# An antibody Fv against the Streptococcus malolactic regulator

The starting design is an antibody Fv that sits on a largely helical face of the malolactic regulator from Streptococcus.

Target: MNLKDLQYFYDLCQLQSYTEVAKLHKVSQPSISYAIKRLEESFNCKLIHHDPSHRSFKLTPQGQILLKHTEKILSEVISTRKEINRSLAQYSTVGFPPIIIQYLFAALNEKDKFDFLKRYALSVVAP

Starting design: VH: EVQLVESGGGLVQPGGSLRLSCAASGFDFDDYSAHWVRQAPGKGLEWVAYIIQGADLISYADSVKGRFTISADTSKNTAYLQMNSLRAEDTAVYYCARGELEFVLILILDYWGQGTLVTVSS VL: DIQMTQSPSSLSASVGDRVTITCRASQSGYSSAAWYQQKPGKAPKLLIYSDDTLESGVPSRFSGSGSGTDFTLTISSLQPEDFATYYCQQSNGKRVTFGQGTKVEIK

Co-folded model of the target and the binder:
Amino acid sequence: MNLKDLQYFYDLCQLQSYTEVAKLHKVSQPSISYAIKRLEESFNCKLIHHDPSHRSFKLTPQGQILLKHTEKILSEVISTRKEINRSLAQYSTVGFPPIIIQYLFAALNEKDKFDFLKRYALSVVAP
Amino acid sequence: EVQLVESGGGLVQPGGSLRLSCAASGFDFDDYSAHWVRQAPGKGLEWVAYIIQGADLISYADSVKGRFTISADTSKNTAYLQMNSLRAEDTAVYYCARGELEFVLILILDYWGQGTLVTVSS
Amino acid sequence: DIQMTQSPSSLSASVGDRVTITCRASQSGYSSAAWYQQKPGKAPKLLIYSDDTLESGVPSRFSGSGSGTDFTLTISSLQPEDFATYYCQQSNGKRVTFGQGTKVEIK
């Protein structure tokens, strides 16, 4: 089981089309099918009801459980990246002498009340 | 530092055309989806269209399909909305927003522009 | 298409009140909800995504939940800056849908 397989599973649940997921990721349709098969082997269950006609896409009860947890896992990856990116921005700012930080806050905004102001005690600049 | 600036709004007669621009700075549109969302005076938000250029994925709301065309020019880091056959009901503030793209279909519109007003009136 | 129905369409509340806004999707959920705040004359601002994940810089008095087709935004203790219109949003991968909005006014 890997993160890419979870992403393919999530996208398949949204688009309800192996072909569209394959197009989205610029891979073959078998690549999407193999990802689903790997997940089903990993969890030792069926996740998707396969209907070969024009029928609706359907998740099994186990597939619904996996979908909910998959969304949380992928959202946590997004949240992690956002937090790291904010940390890098704060680190760059903090690397300046205090007077330069004061100038940057005055130039950037007069209303910013984020934890950054609080953490660095720039009360003279804060509104 | 992430910024989106819409332009190209204005007054236009019914049946006319306008082209809206959304200039991005602080990030590359190659790495994010671009969305247009409109708001008629005193009304709620209505999604109009998005483009994910790297995935060749474009989608339109039914209310604008066939009349509006979304595009992007990555060399200018700018998204566009070509609006044709404009109607009075298209009168709105048009916002540009970016969508987080690490997982394409987890749609998060985390930064928005200030909007540009389009008025369709005789 | 997904249709999103918010309830209530407006409410009046006092500073310190607990406020709950609900959103119902017309389709059983393979997708989560996001929540946006909009003040008059301003662009919307992302508050919550994936039902319950706070966007960076959003105060912890905001919380969200979601189950099936029902999604909730809660403000545990309303502050003066929270008087705004709130929108839920969902996507089915092809379309994006916003609720009609809930206006929170000072009582």

Residues are numbered sequentially along each chain, not by an antibody scheme. All structures and binding effects here are computed, not observed.

The heavy CDR-H3 loop lays hydrophobic side chains against target Tyr10, Leu24, Leu74 and Ile78. Around it, acidic binder residues pair with target Lys72, Arg81 and Lys82.

## CDR-H3 and the neighbouring light chain

The first step is heavy p.Glu100Trp/heavy p.Ile106Leu/light p.Asp52Trp. Glu100 touches target Ile78, Ile106 contacts target Tyr10, Leu74 and Ile78, and Asp52 pairs with target Lys72. If these substitutions were made, binding would be expected to be compromised. The tryptophans rest against the target, but the Lys72 salt bridge disappears and Leu106 leaves Leu74 and Ile78. Either loss could matter.

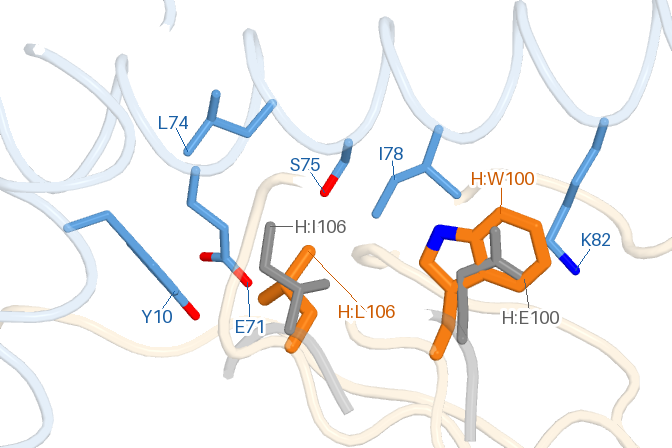
Heavy p.Ile106Leu and p.Glu100Trp near target Tyr10, Leu74, Ile78 and Lys82, with old side chains gray, new ones orange and target residues blue. Throughout, dashed lines are the polar contacts of just the one model drawn; the text follows the consensus of the predictions, so the two can differ.

Light p.Ser50Thr alters a hydrogen-bond partner of target Ser75. This variant is expected to bind about as well as the running best, still the starting design. Threonine retains the hydroxyl and its bond, which may explain the tolerance. Light Tyr49 and Thr53 gain hydrogen bonds without evident benefit, and Ser50 stays.

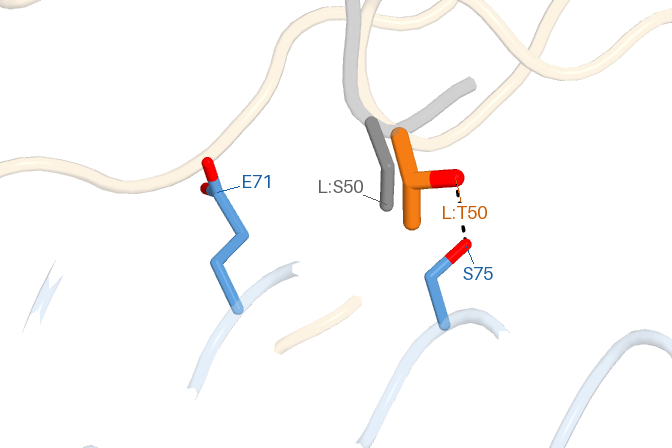
Light p.Ser50Thr beside target Glu71 and Ser75.

Heavy p.Leu107Met changes a residue with no stable target contact. It is predicted to enhance affinity and becomes the running best. Methionine makes no stable contact either, but heavy Glu100 gains a salt bridge to target Lys82, and heavy Glu102 a backbone hydrogen bond to target Gln7. The loop may settle differently around the flexible side chain.

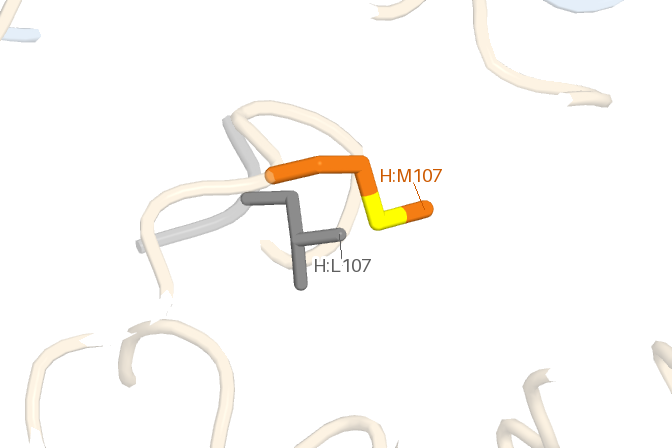
Heavy p.Leu107Met, with no target residue close enough to draw.

Heavy p.Phe103Thr replaces a ring lying against target Gln7, Leu74, Val77 and Ile78. With this substitution, binding would be expected to suffer. Threonine only grazes target Gln7, Asp11 and His25, and seems too small to cover the hydrophobic patch. Phe103 is kept.

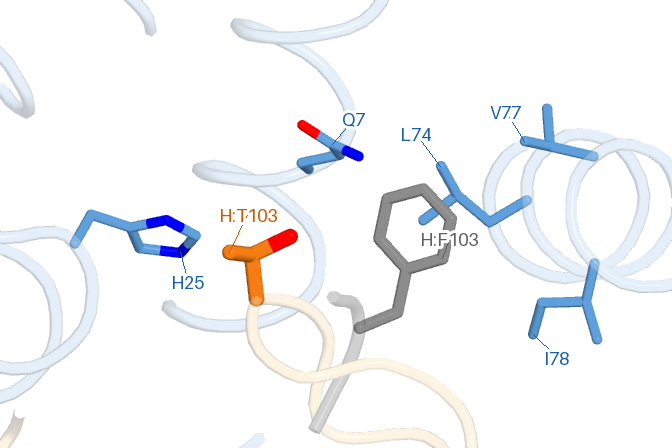
Heavy p.Phe103Thr among target Gln7, Leu74, Val77 and Ile78.

## The hydrophobic centre and its rim

Next comes heavy p.Leu105Lys/light p.Tyr30Pro/light p.Lys94Leu. In the running best, Leu105 contacts target Asp11, Gln14, Leu15 and Leu24, Tyr30 makes a backbone hydrogen bond with target Gln14, and Lys94 leans on target Leu15. The variant is predicted to bind far less avidly and is dropped. It has no reliable modelled placement, so explanations are tentative: lysine brings charge among leucines, and proline constrains the backbone.

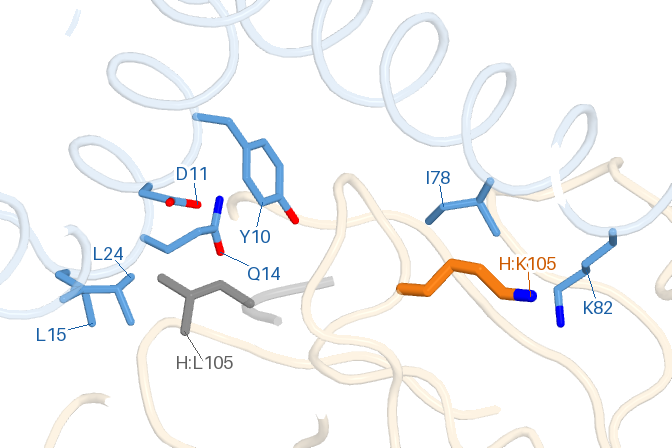
Heavy p.Leu105Lys, laid onto the earlier design's pose, near target Asp11, Gln14, Leu15 and Leu24.

In heavy p.Glu102Leu/light p.Ser50Glu/light p.Thr53Gln, Glu102 starts out bonded to target Gln7 and Arg81, Ser50 to target Lys72 and Ser75, and Thr53 only brushes the surface. The set is classed as sharply affinity-lowering in prediction and is discarded. Its position on the target is uncertain, though leucine cannot replace the Arg81 salt bridge.

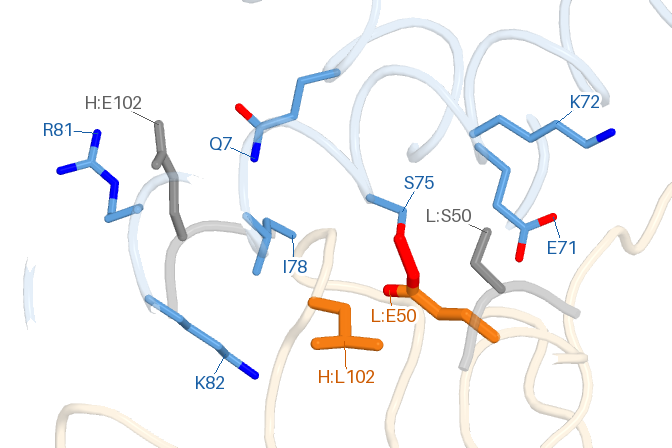
Light p.Ser50Glu and heavy p.Glu102Leu near target Gln7, Lys72, Ser75 and Arg81.

Heavy p.Asp56Asn/light p.Tyr30Asn/light p.Ser50Ile involves Asp56, which skims target Lys23, and revisits the bonds of Tyr30 to target Gln14 and Ser50 to target Lys72 and Ser75. Were it adopted, predicted binding would be severely compromised, so it is set aside. Asn56 has no lasting contact, Asn30 scarcely reaches Gln14, and Ile50 touches Ser75 without bonding. The lost hydrogen bonds may contribute.

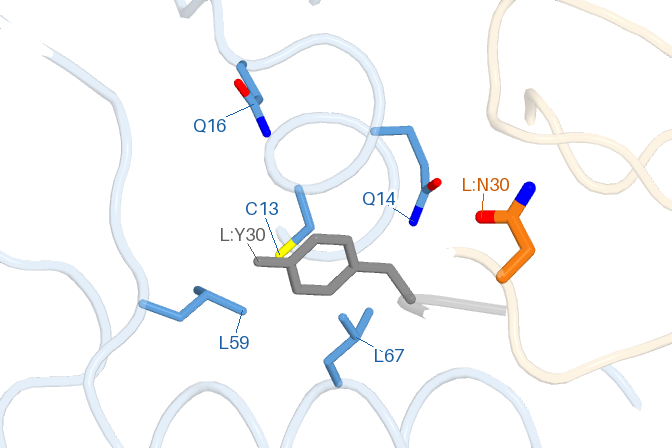
Light p.Tyr30Asn near target Gln14, Leu59 and Leu67.

Heavy p.Ala55Leu/heavy p.Phe103Leu changes Ala55, against target Leu24, and the ring on the target's Leu74 patch. The variant is expected to bind much less avidly than the running best and is not kept. Leu55 still meets Leu24, but Leu103 shifts toward target Tyr10 and Glu71, while heavy Ile106 loses target Leu74 and Ile78. New salt bridges elsewhere apparently cannot offset this rearranged centre.

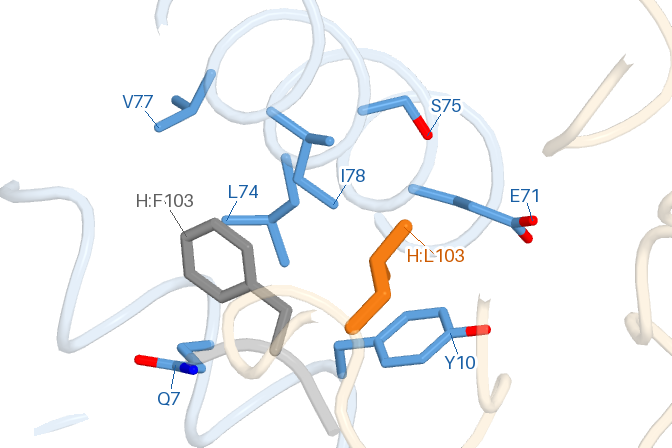
Heavy p.Phe103Leu among target Tyr10, Glu71, Leu74, Val77 and Ile78.

Heavy p.Phe103His/light p.Tyr30Val changes that ring again, along with the partner of target Gln14. Its computed effect is strongly affinity-lowering, and the running best stands. Histidine keeps the ring's contacts and adds a hydrogen bond to target Gln7, but Val30 disengages and heavy Arg98 comes near the like-charged target Lys82. A polar ring may suit the patch poorly, although its effect is not isolated.

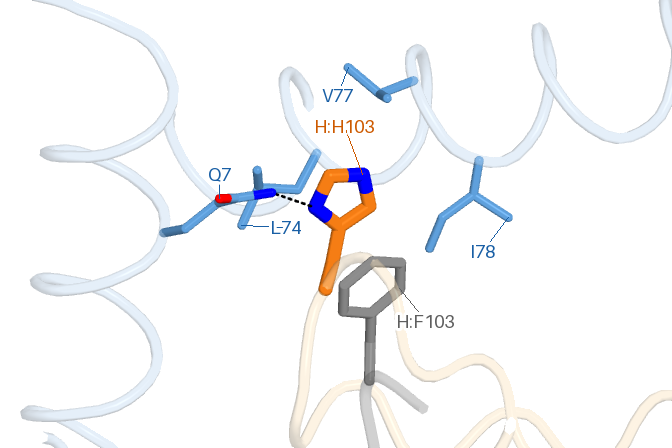
Heavy p.Phe103His against target Gln7, Leu74, Val77 and Ile78.

## Charged positions around the edge

Heavy p.Glu102Tyr/light p.Tyr49Glu/light p.Lys94Ile replaces the partner of target Gln7 and Arg81, a framework tyrosine on target Ile78 and Lys82, and the lysine on target Leu15. If it were made, binding would be expected to weaken greatly, so it is passed over. No dependable binding mode emerges. Removing the acid beside Arg81 or putting charge against Ile78 could be responsible.

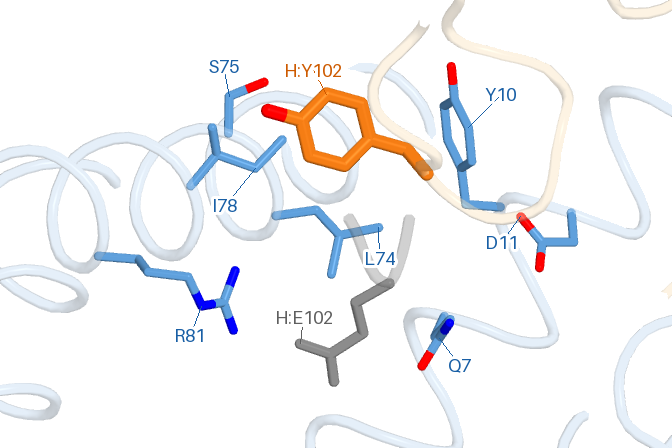
Heavy p.Glu102Tyr, laid onto the earlier design's pose, near target Gln7, Ile78 and Arg81.

Heavy p.Leu101Arg/light p.Lys94Arg changes a leucine just brushing target Arg81 and the lysine on target Leu15. This variant is predicted to bind more avidly than the running best, and replaces it. Arg101 remains marginal. Arg94 stays on Leu15, hydrogen-bonds to its backbone and pairs with target Glu20, plausibly because its guanidinium group can serve several partners. The gain belongs to the pair, since neither is tried alone.

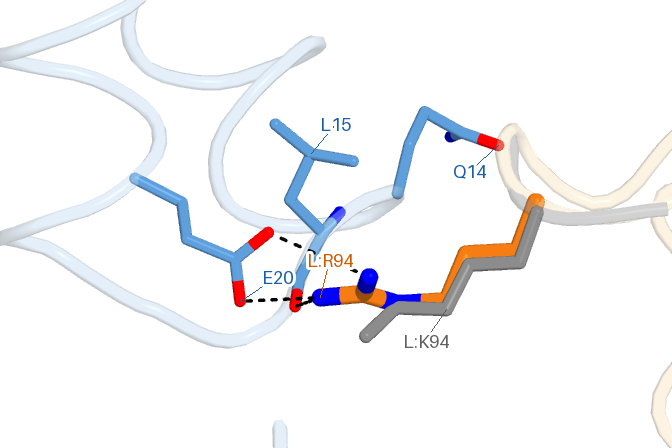
Light p.Lys94Arg beside target Gln14, Leu15 and Glu20.

In heavy p.Ala55Ser/heavy p.Leu57Arg/heavy p.Glu100Asp, the old residues touch target Leu24, Leu15, and Ile78 with Lys82, respectively. The combination is predicted to be affinity-enhancing and is carried forward. Ser55 keeps Leu24, while Arg57 lies across Leu15 and Leu24 and forms a salt bridge with target Glu20. Asp100 keeps Ile78 and trades Lys82 for target Arg81. Arginine's long stem and charged tip seem suited to leucines bordering an acid, though the substitutions share the credit.

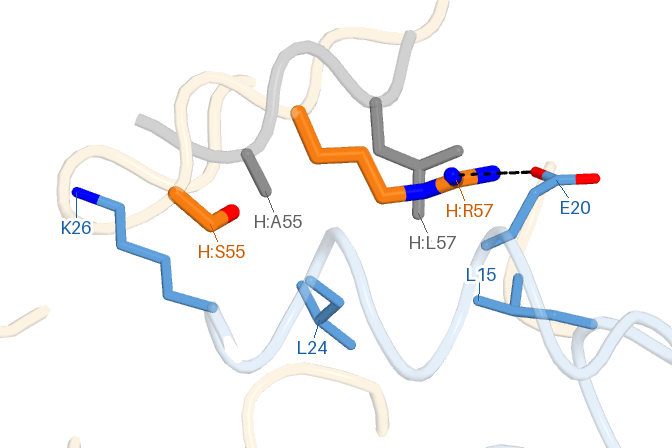
Heavy p.Leu57Arg and p.Ala55Ser near target Leu15, Glu20, Leu24 and Lys26.

## Packing positions and their surroundings

Heavy p.Arg57Ser/heavy p.Ile106Gln/light p.Tyr49Leu alters that arginine, the isoleucine on target Tyr10, Leu74 and Ile78, and the tyrosine now on target Ser75 and Ile78. With these substitutions, modelled binding would be badly compromised, and none is retained. The variant cannot be placed with confidence. Serine cannot pair with Glu20 as arginine does, and glutamine may be too polar for the centre.

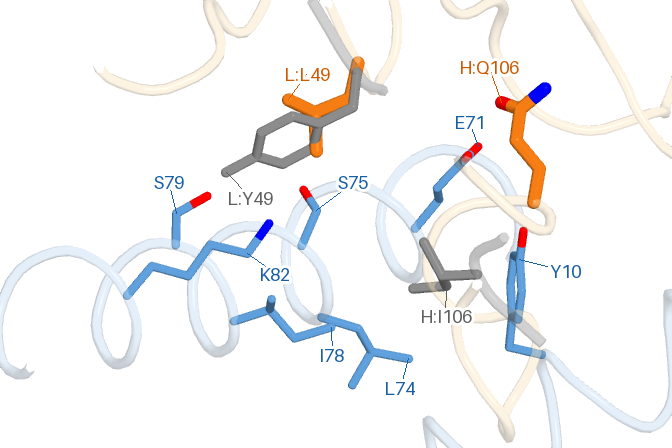
Heavy p.Ile106Gln and light p.Tyr49Leu near target Tyr10, Leu74, Ser75 and Ile78.

Heavy p.Val104Pro/heavy p.Asp110Glu/light p.Arg95Ser involves Val104 on target Leu24, Asp110 paired with target Lys82, and Arg95, which has no regular contact. The variant is expected to bind about as well as the running best, which stays. Pro104 leaves Leu24, but Glu110 keeps the salt bridge and adds packing against Lys82. Small gains and losses may cancel.

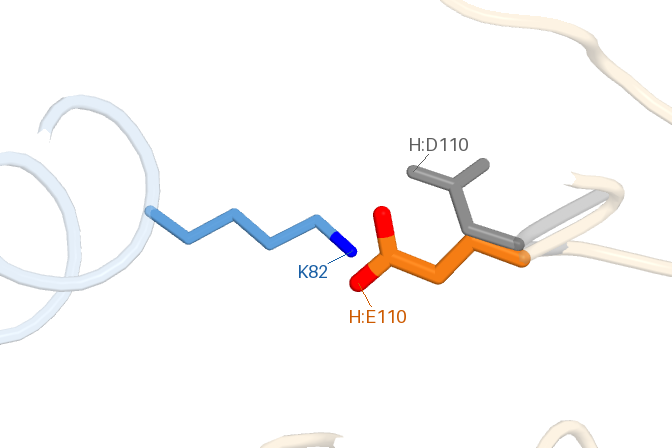
Heavy p.Asp110Glu beside target Lys82.

Light p.Ala33Val enlarges a residue without stable target contacts. It is computed to be affinity-preserving and is not adopted. Valine also stays clear of the target, which probably explains the neutral result.

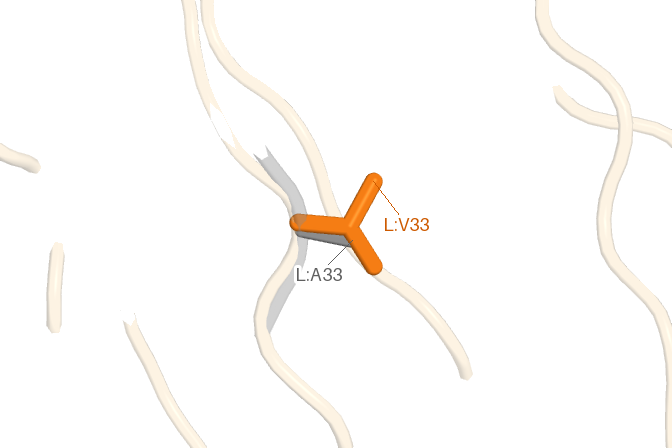
Light p.Ala33Val, with no target residue near enough to show.

## The whole interface

The best design overall carries heavy p.Ala55Ser/p.Leu57Arg/p.Glu100Asp/p.Leu101Arg/p.Leu107Met and light p.Lys94Arg. It is predicted to bind far better than the starting design, through a confidently modelled interface.

Final design: VH: EVQLVESGGGLVQPGGSLRLSCAASGFDFDDYSAHWVRQAPGKGLEWVAYIIQGSDRISYADSVKGRFTISADTSKNTAYLQMNSLRAEDTAVYYCARGDREFVLIMILDYWGQGTLVTVSS VL: DIQMTQSPSSLSASVGDRVTITCRASQSGYSSAAWYQQKPGKAPKLLIYSDDTLESGVPSRFSGSGSGTDFTLTISSLQPEDFATYYCQQSNGRRVTFGQGTKVEIK

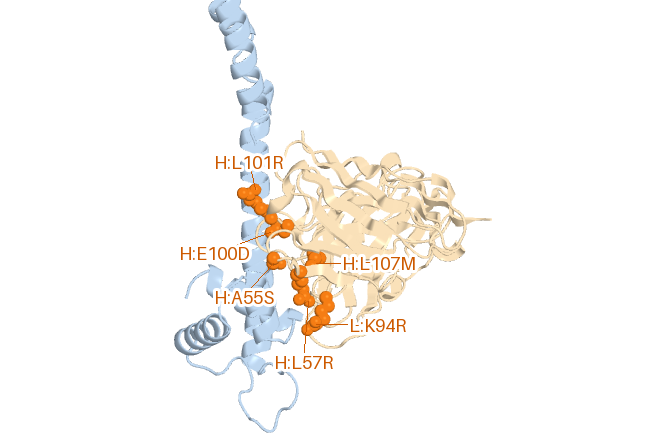
The final complex, with the target pale blue, the binder pale orange and side chains that differ from the start as orange spheres.

The predictions favor a hydrophobic centre: heavy Phe103 and Ile106 over target Leu74 and Ile78, and heavy Leu105 on target Leu15 and Leu24. At the rim, they favor arginines at heavy 57 and light 94 facing target Glu20. Acids suit the target's basic residues, with heavy 100 and 102 at Arg81, heavy 110 and light 55 at Lys82, and light 52 at Lys72. Light 50 appears to want a small hydroxyl side chain for target Ser75, and methionine at heavy 107 seems to help indirectly.

The clearest thing to avoid is a small polar residue at heavy 103. On evidence from combined substitutions only, the predictions also discourage polar side chains at heavy 105 and 106, replacing light Tyr30 or Tyr49, and trading the rim's salt bridges for hydrophobic bulk.